# Fitting a minibinder to an HTH marR-type domain-containing protein

This site on an HTH marR-type domain-containing protein from Geobacteraceae poses a mixed chemical problem: aromatic rings and a proline lie among acidic, basic and amide side chains. A binder has to cover the nonpolar surface without cutting the polar groups off from water and leaving them unpaired.

Target sequence: MWKQGEPRLDNSLDFNLVKVVNKLRCQIGRELKHLDITSEQWGVLARLWEQDGLNQKELAEKLLKDQANTTRILDKLVKKGWVQRVDALNDRRAYLIYLTDEGKRIVQEAYPLVFTVKDKVAKGFTDLEIESLKAMLNRVLQNLG

Starting minibinder, 67 residues: HSMTRKEEYLQVFRKFVKLNGIDEKLYYKYKKELLAAESDDLSEVFAKFFKEFKKRLKEKKKREAAQ

Modelled complex:
Amino acid sequence: MWKQGEPRLDNSLDFNLVKVVNKLRCQIGRELKHLDITSEQWGVLARLWEQDGLNQKELAEKLLKDQANTTRILDKLVKKGWVQRVDALNDRRAYLIYLTDEGKRIVQEAYPLVFTVKDKVAKGFTDLEIESLKAMLNRVLQNLG
Amino acid sequence: HSMTRKEEYLQVFRKFVKLNGIDEKLYYKYKKELLAAESDDLSEVFAKFFKEFKKRLKEKKKREAAQ
């Protein structure tokens, strides 16, 4: 059931979280446009940079995305030559996801640009405030199961 | 538990070096600079690190191509 009244719906906790995420994705996409990397693609590439060799289910879980959306993004990254699928245990339905050498190169080009956005996010906060904010956001995630 | 901003940068610096076979002296040089830096200067340290990283990677690829 939706709620209406004062203050406006766009000032509730959940809408403020949506605004932050949308703005963050827009800023990352803008920084990476010249590398032909979308914010969705960056999310996948960065995760594989940290730990490749995940299967698609594991990757979708770590990205908090459904598997169909994850497959769609992976198909585009494979077509760009940045990601490859490798058969696991000789089972065509199960494969592991890896960055290619070109995928590693493009991630390395993108990281300094993404960190400029990360610094904008943190501007004006103390380290203690950032840790408190992370803790509160993690509490929200735990509540959502 | 939670990772500080400097720790996040250092994980990335170290991974750049390890995955590309670059001498770990580069990591330790910029770790020292990063730990000494103010909160607002971290991306500038990354820019310096990345510039030197690319230089060393280019030199490494030249040596490998000459073999």

All structures and changes in binding here are computed predictions, with nothing measured in the lab.

The binder lays helices 1 and 3 against the target's W49 and the helix running through Q108, Y111, P112, F115 and D119. Its N-terminal loop reaches target E131 and K134. Each design is made from the best one so far, which I'll call the template, and replacements are always in the binder.

## Helix 3 and the surface around target P112

Design 1 makes the replacement F46->E in helix 3, where the phenylalanine rests against target Y111, P112 and F115. With F46->E, the predicted affinity of the binder for the target falls sharply. No reliable binding pose emerges. The likely problem is that a carboxylate gives up water on this nonpolar patch and finds no positive partner in return.

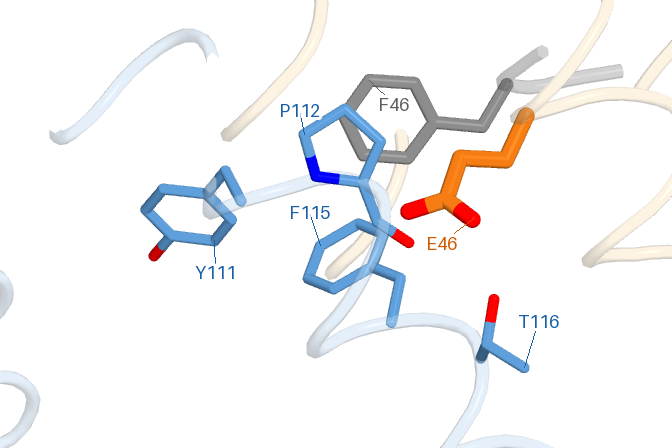
F46->E beside target Y111, P112, F115 and T116, with the old side chain in gray, the new one in orange and target residues in blue. In every panel, a dashed line is a polar contact in that particular model; a bond that most other predictions lack is treated as absent in the text.

Design 2 tries F50->H, one turn along, where the ring touches target Q108, E109 and P112. The prediction for F50->H: a better binder, which becomes the template. Histidine stays against E109 and P112 and hydrogen-bonds to the Q108 backbone. Elsewhere, binder V12, K15 and K54 gain contact with target W49, E50 and E109, respectively. A smaller, more polar side chain probably suits this partly polar edge better than a phenyl ring does.

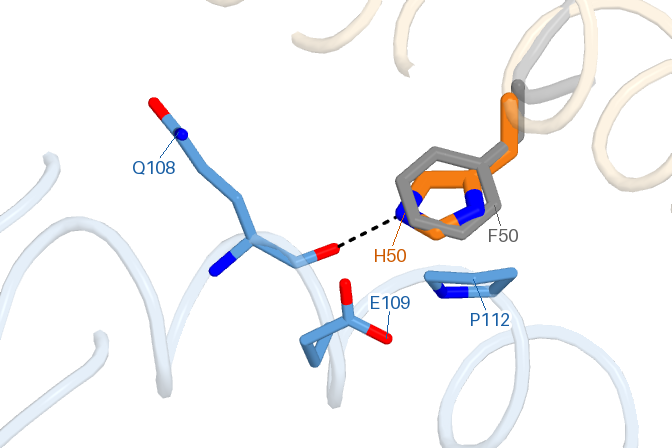
F50->H next to target Q108, E109 and P112.

## Helix 1 along target W49, F115 and D119

Design 3 combines E8->R/Y9->L/N20->Q/L42->I. Binder E8 and Y9 both touch target F115, with E8 salt-bridged to K118 and Y9 hydrogen-bonded to D119. Binder N20 hydrogen-bonds to target Q108, and L42 grazes D119. The modelled affinity conferred by this set trails the template's by a wide margin.

Q20 keeps its hydrogen bond, and L9 and I42 meet F115, but R8 only brushes target E50. The salt bridge and the tyrosine's hydrogen bond disappear, binder V12 leaves W49 and F115, and binder M3 loses its backbone bond to K134. Any of these losses could contribute.

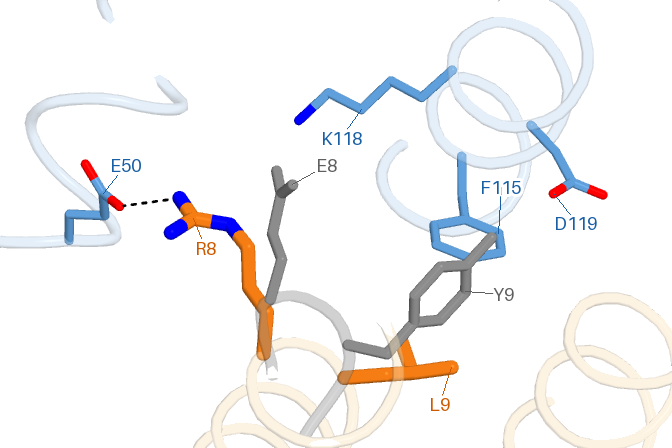
E8->R and Y9->L with target E50, F115, K118 and D119.

Design 4 is H1->L/R5->E/Y9->W/V12->R. H1 has no lasting contact, R5 pairs with target D119 and touches A122, Y9 spans F115 and D119, and V12 sits among target W49, Y111 and F115. With these replacements, computed affinity drops steeply, and the binder cannot be placed with confidence. An acid facing D119 and an arginine crowded into the valine's space are both plausible causes, as is the bulkier ring at position 9.

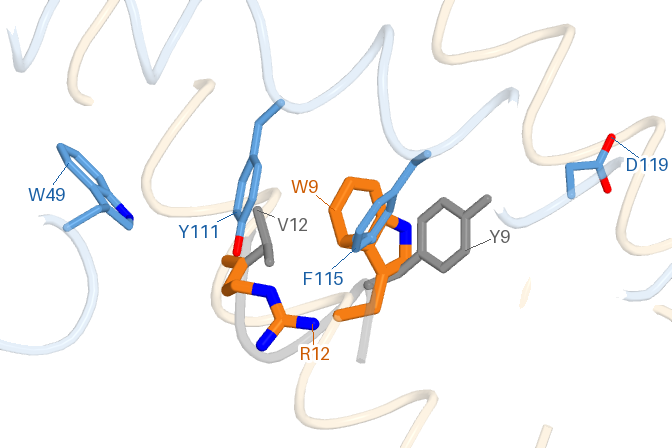
V12->R and Y9->W among target W49, Y111, F115 and D119.

Design 5 carries Y9->S/V12->I/K15->R/F16->H. Besides Y9 and V12 on target F115, this changes K15, which lies along target W49 and E50 and bonds to the E50 backbone, and F16, which contacts W49, Q108 and Y111. The forecast for the set: a much worse binder, with no dependable pose. Shrinking Y9 and making position 16 polar may remove too much of the cover over the target's rings.

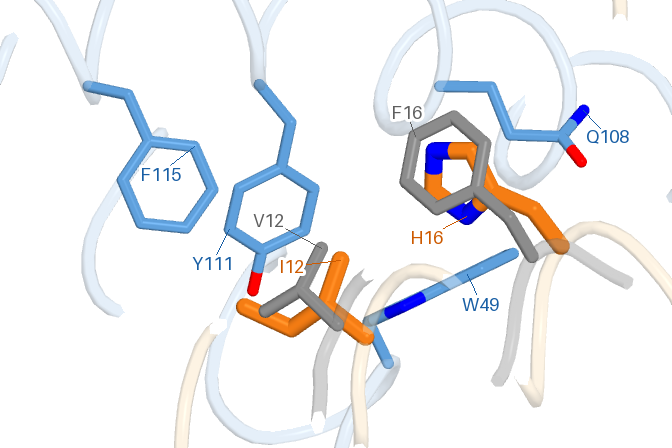
V12->I and F16->H with target W49, Q108, Y111 and F115.

Design 6 makes Y9->I alone, replacing the tyrosine that lies on target F115 and hydrogen-bonds to D119. The expected affinity conferred by Y9->I trails that of the template. Isoleucine still reaches F115, and binder S2 picks up a hydrogen bond to target K134, but position 9 no longer bonds to D119. This suggests that nonpolar contact is only part of the tyrosine's job.

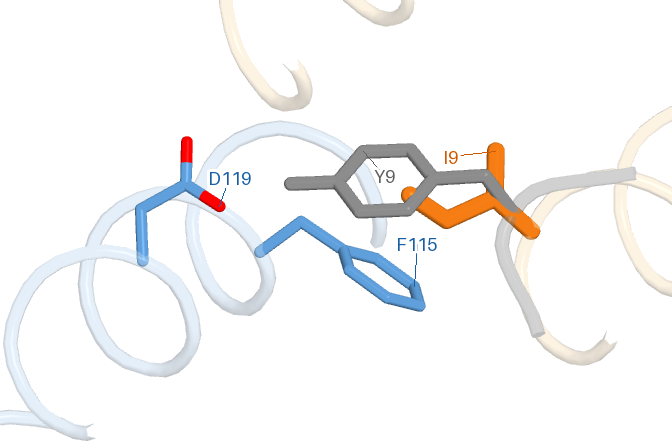
Y9->I beside target F115 and D119.

Design 7 is Y9->M/K15->M/F16->Y/S43->R. The first three positions line the target's aromatic surface, while S43 in helix 3 touches target T116 and hydrogen-bonds to D119 through both backbone and side chain. With this combination, predicted affinity falls a long way, and the pose is uncertain. Removing the Y9 and S43 hydroxyls could leave D119 poorly paired, though the effects cannot be separated.

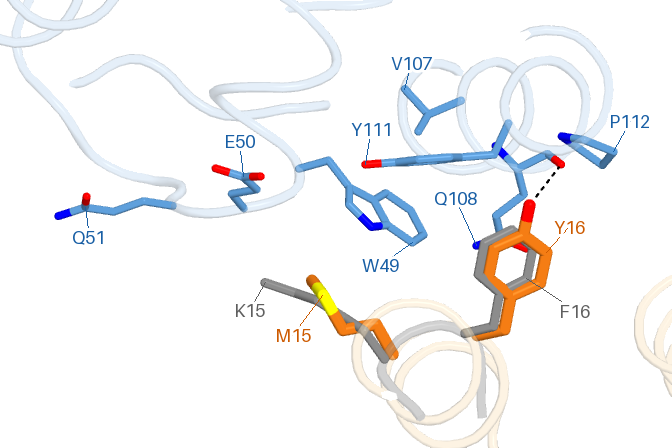
F16->Y and K15->M amid target residues including W49, E50, Q108 and Y111.

Design 8 brings R5->A/F13->Q/L34->I/S39->N. Only R5 has steady target contacts, with D119 and A122. F13 is in helix 1, L34 in helix 2 and S39 in the following loop. The computed result: a far worse binder, without a trustworthy pose. The missing salt bridge is one candidate, but F13 and L34 may support the binder's own fold, which replacements away from the interface can disturb.

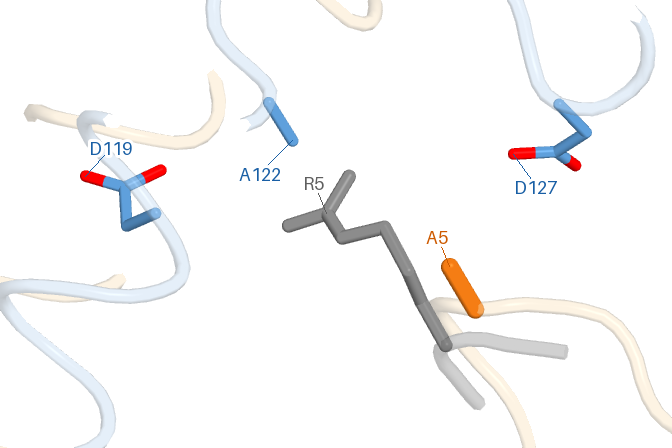
R5->A near target D119, A122 and D127.

## The edge at target Q108 and E109

Design 9 makes F53->S in helix 3, where the ring only skims target Q108. The predicted affinity conferred by F53->S is below the template's. Serine makes no lasting contact, and binder K15 stops resting on target E50, although S2 gains a bond to target K134. So little direct contact is lost at position 53 that the ring may matter more for bracing the binder's helices.

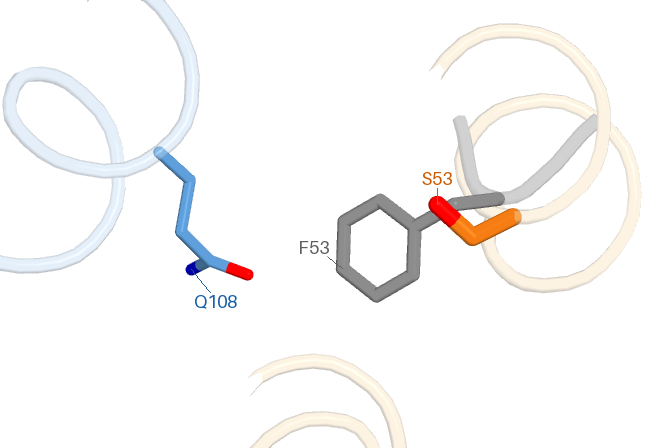
F53->S beside target Q108.

Design 10 tries H50->D, replacing the histidine that bonds to the backbone of target Q108 and touches E109 and P112. With H50->D, modelled affinity stays about where it was, and the template keeps histidine.

Aspartate touches only P112. Binder K15 and K54 lose their packing against target E50 and E109, while S2 gains a bond to K134. Since aspartate does about as well without the Q108 hydrogen bond, histidine's advantage over phenylalanine may lie more in polarity or size than in that bond.

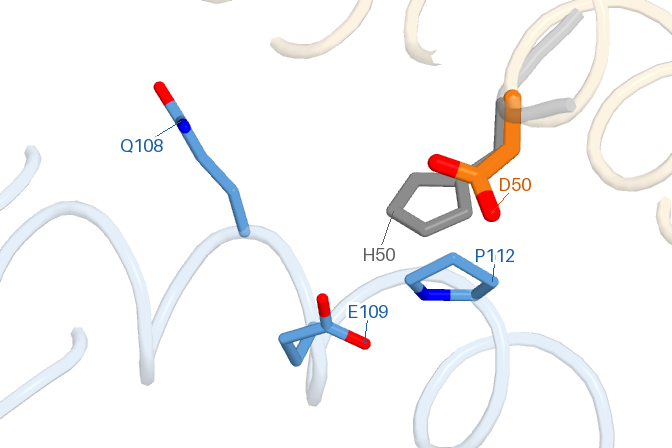
H50->D with target Q108, E109 and P112.

## Where both helices meet target F115

Design 11 is S2->Y/R5->Q/F16->N/S43->I. S2 hydrogen-bonds to target E131, R5 and S43 engage D119, and F16 lies against W49, Q108 and Y111. The prediction for this group: a much weaker binder. No convincing complex forms, perhaps because asparagine cannot cover what F16 covers and isoleucine offers D119 no hydroxyl.

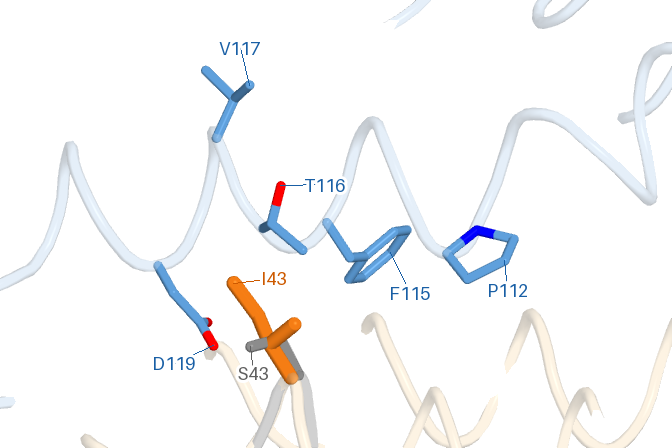
S43->I overlaid on the template's pose, with target P112, F115, T116, V117 and D119.

Design 12 combines E8->M/V12->S/F16->M/F46->M. Between them, the original residues cover target W49, Q108, Y111, P112 and F115, and E8 also pairs with K118. The computed affinity conferred by these replacements lags far behind the template's, and the binding geometry is unresolved. Methionine is nonpolar, but its flexible chain may be a poor substitute for flat rings, and the set also removes the valine's methyl groups and the glutamate's charge.

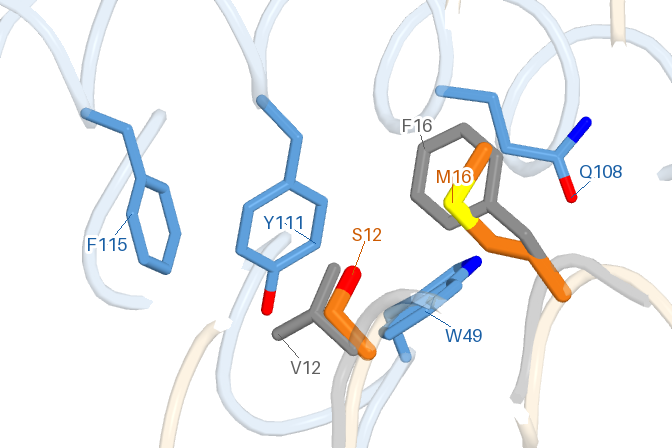
F16->M and V12->S superimposed on the template's pose, with target W49, Q108, Y111 and F115.

Design 13 carries R5->I/Y9->F/L42->M/S43->D. Each original residue meets target D119: R5 by a salt bridge, Y9 and S43 by hydrogen bonds, and L42 only faintly. With this set, expected affinity plunges, and no pose can be trusted. The likely trouble is that D119 loses its side-chain partners just as another negative charge arrives beside it.

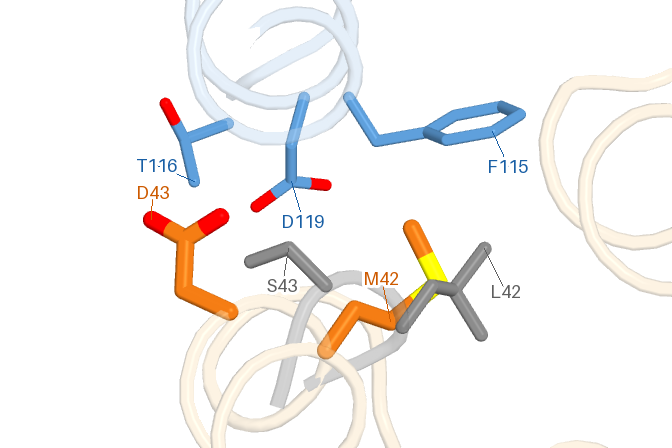
S43->D and L42->M next to target F115, T116 and D119.

Design 14 isolates F46->M, at the ring that covers target Y111, P112 and F115. F46->M, as modelled: a far worse binder, again with no reliable placement. Glutamate and methionine both do badly here, so unwanted charge cannot be the whole explanation. The patch probably favors the broad, rigid shape of phenylalanine.

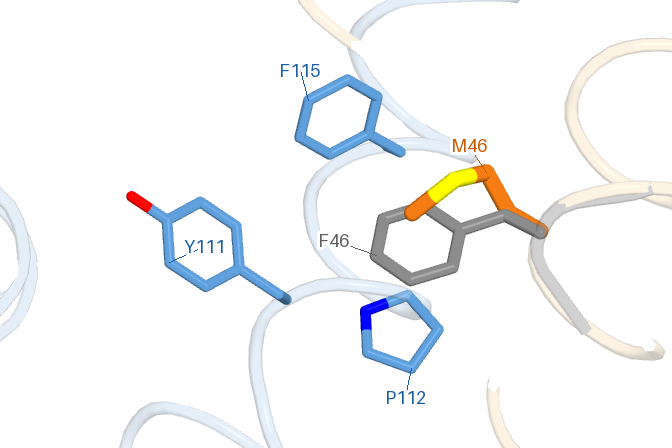
F46->M overlaid on the template's pose, with target Y111, P112 and F115.

Design 15 makes Y9->W by itself, at the tyrosine bridging target F115 and D119. The predicted affinity conferred by Y9->W falls far short of the template's. Tryptophan keeps the F115 contact but makes no hydrogen bond to D119. Binder S43 gains packing against D119, while K15 loses its packing against target E50. Isoleucine lacks the same hydrogen bond at a smaller cost, so the indole's bulk may add a penalty.

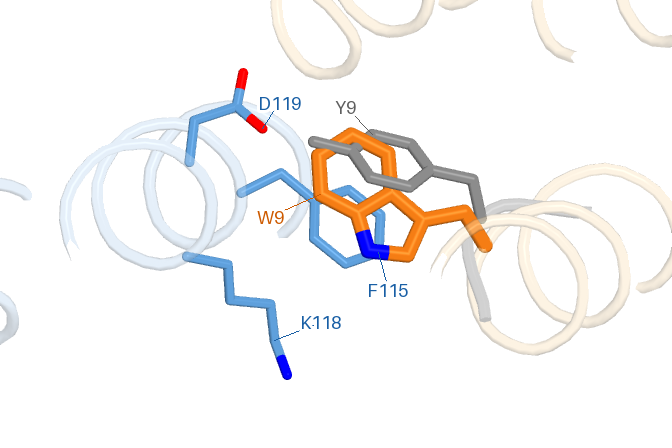
Y9->W beside target F115, K118 and D119.

## The binder's loops and the polar contacts of helix 1

Design 16 makes S2->T in the N-terminal loop, where serine hydrogen-bonds to target E131. With S2->T, computed affinity is essentially unchanged, and serine stays in the template. Threonine makes only glancing contact with E131, which suggests that this peripheral hydrogen bond is worth little.

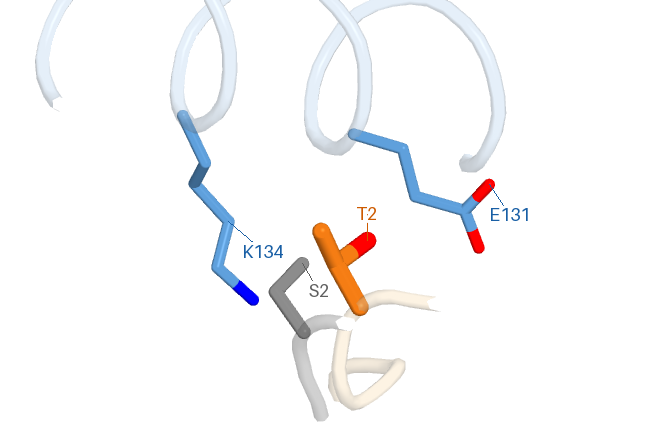
S2->T near target E131 and K134.

Design 17 is S2->D/E8->L/Y9->H/K15->I. The original residues make polar contacts with target E131, K118, D119 and the E50 backbone, respectively, and the last three also touch target rings. The expected result: a much poorer binder, whose position on the target is uncertain. Aspartate may repel E131, and the leucine and isoleucine side chains cannot reproduce the polar contacts they replace.

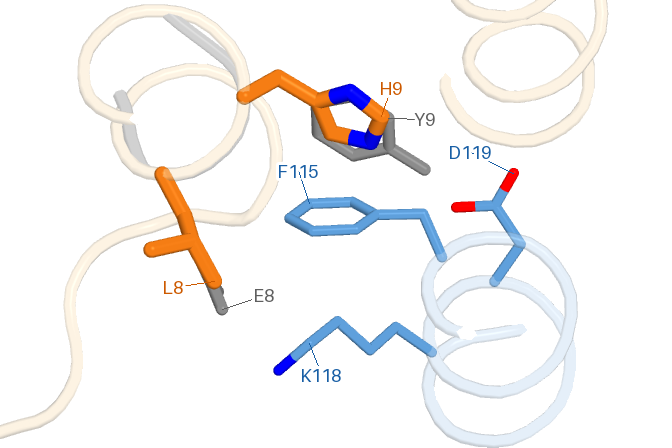
Y9->H and E8->L superimposed on the template's pose, with target F115, K118 and D119.

Design 18 combines R5->A/Q11->H/S39->N/E44->K. R5 pairs with target D119 and touches A122, while Q11, S39 and E44 have no steady contact. The predicted affinity conferred by this set exceeds that of the template, and all four replacements are carried forward.

H11 lies against target E50 and hydrogen-bonds to it, and N39 hydrogen-bonds to target D127. Neither A5 nor K44 has a lasting partner. The new bonds may outweigh the lost salt bridge, and K44 may suit the acidic site at a distance, but no single replacement can take the credit. R5->A/S39->N also appears in design 8, which points suspicion there toward F13->Q or L34->I.

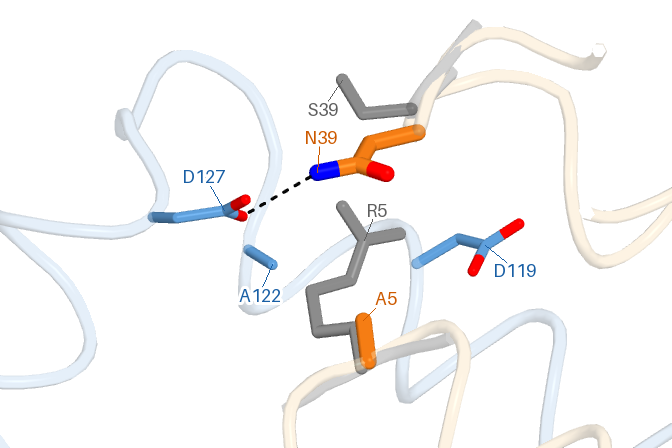
R5->A and S39->N with target D119, A122 and D127.

Design 19 makes Y9->H in this new template, where the tyrosine touches target F115 and hydrogen-bonds to both its backbone and D119. With Y9->H, modelled affinity falls. Histidine retains the ring contact but neither bond. Binder E8 and S43 gain contact with F115, but E8 loses a salt bridge to target K134, and V12 and K15 lose packing against target W49 and E50. Histidine is probably too short to stand in for the tyrosine's hydroxyl.

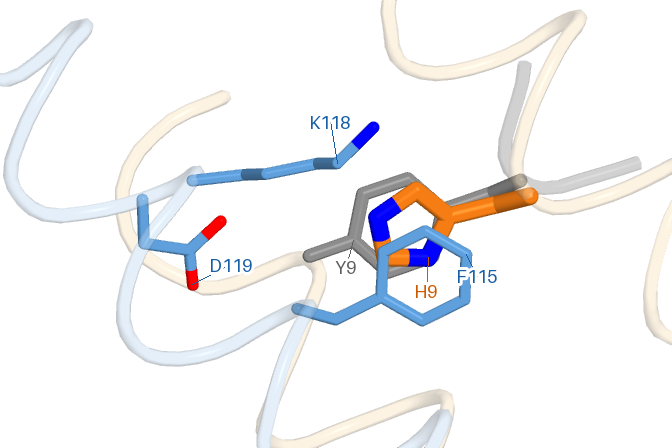
Y9->H beside target F115, K118 and D119.

## The interface as a whole

The best design overall is design 18, which carries R5->A/Q11->H/S39->N/E44->K/F50->H relative to the start. It is predicted to bind far better than the starting minibinder, and its interface is modelled with confidence.

Final sequence: HSMTAKEEYLHVFRKFVKLNGIDEKLYYKYKKELLAAENDDLSKVFAKFHKEFKKRLKEKKKREAAQ

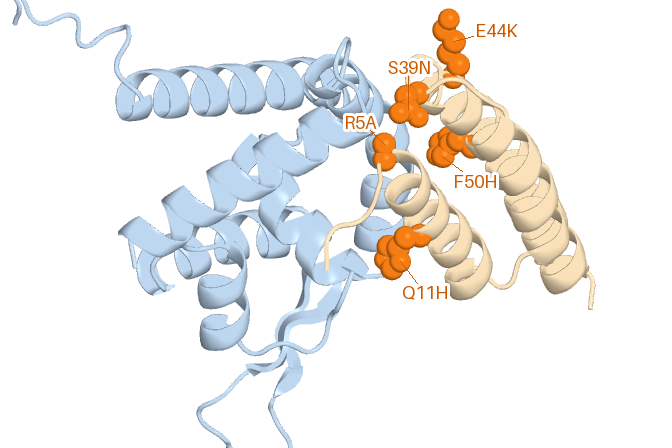
The final complex, with the target in pale blue, the binder in pale orange and side chains that differ from the start as orange spheres.

The predictions favor a nonpolar center with closely matched shapes. The clearest cases are phenylalanine at binder position 46, over target Y111, P112 and F115, and tyrosine at 9, which covers F115 while bonding to D119. Binder V12, K15, F16 and L19 extend the cover to target W49, while S43 holds D119 and E8 pairs with K118 and K134. None of these is replaced alone, so the case for keeping each is less direct.

Around the rim, the predictions favor polar side chains: histidine or aspartate at binder position 50 and, as part of a combined change, H11 and N39 facing target E50 and D127. Position 2 accepts serine or threonine, and R5 can go in that same combination.

What they disfavor is a charged or flexible substitute for F46, a residue at 9 that gives up the D119 hydrogen bond, and replacing several central contacts at once. They also caution against shrinking a nonpolar binder residue such as F53 merely because it has little contact with the target.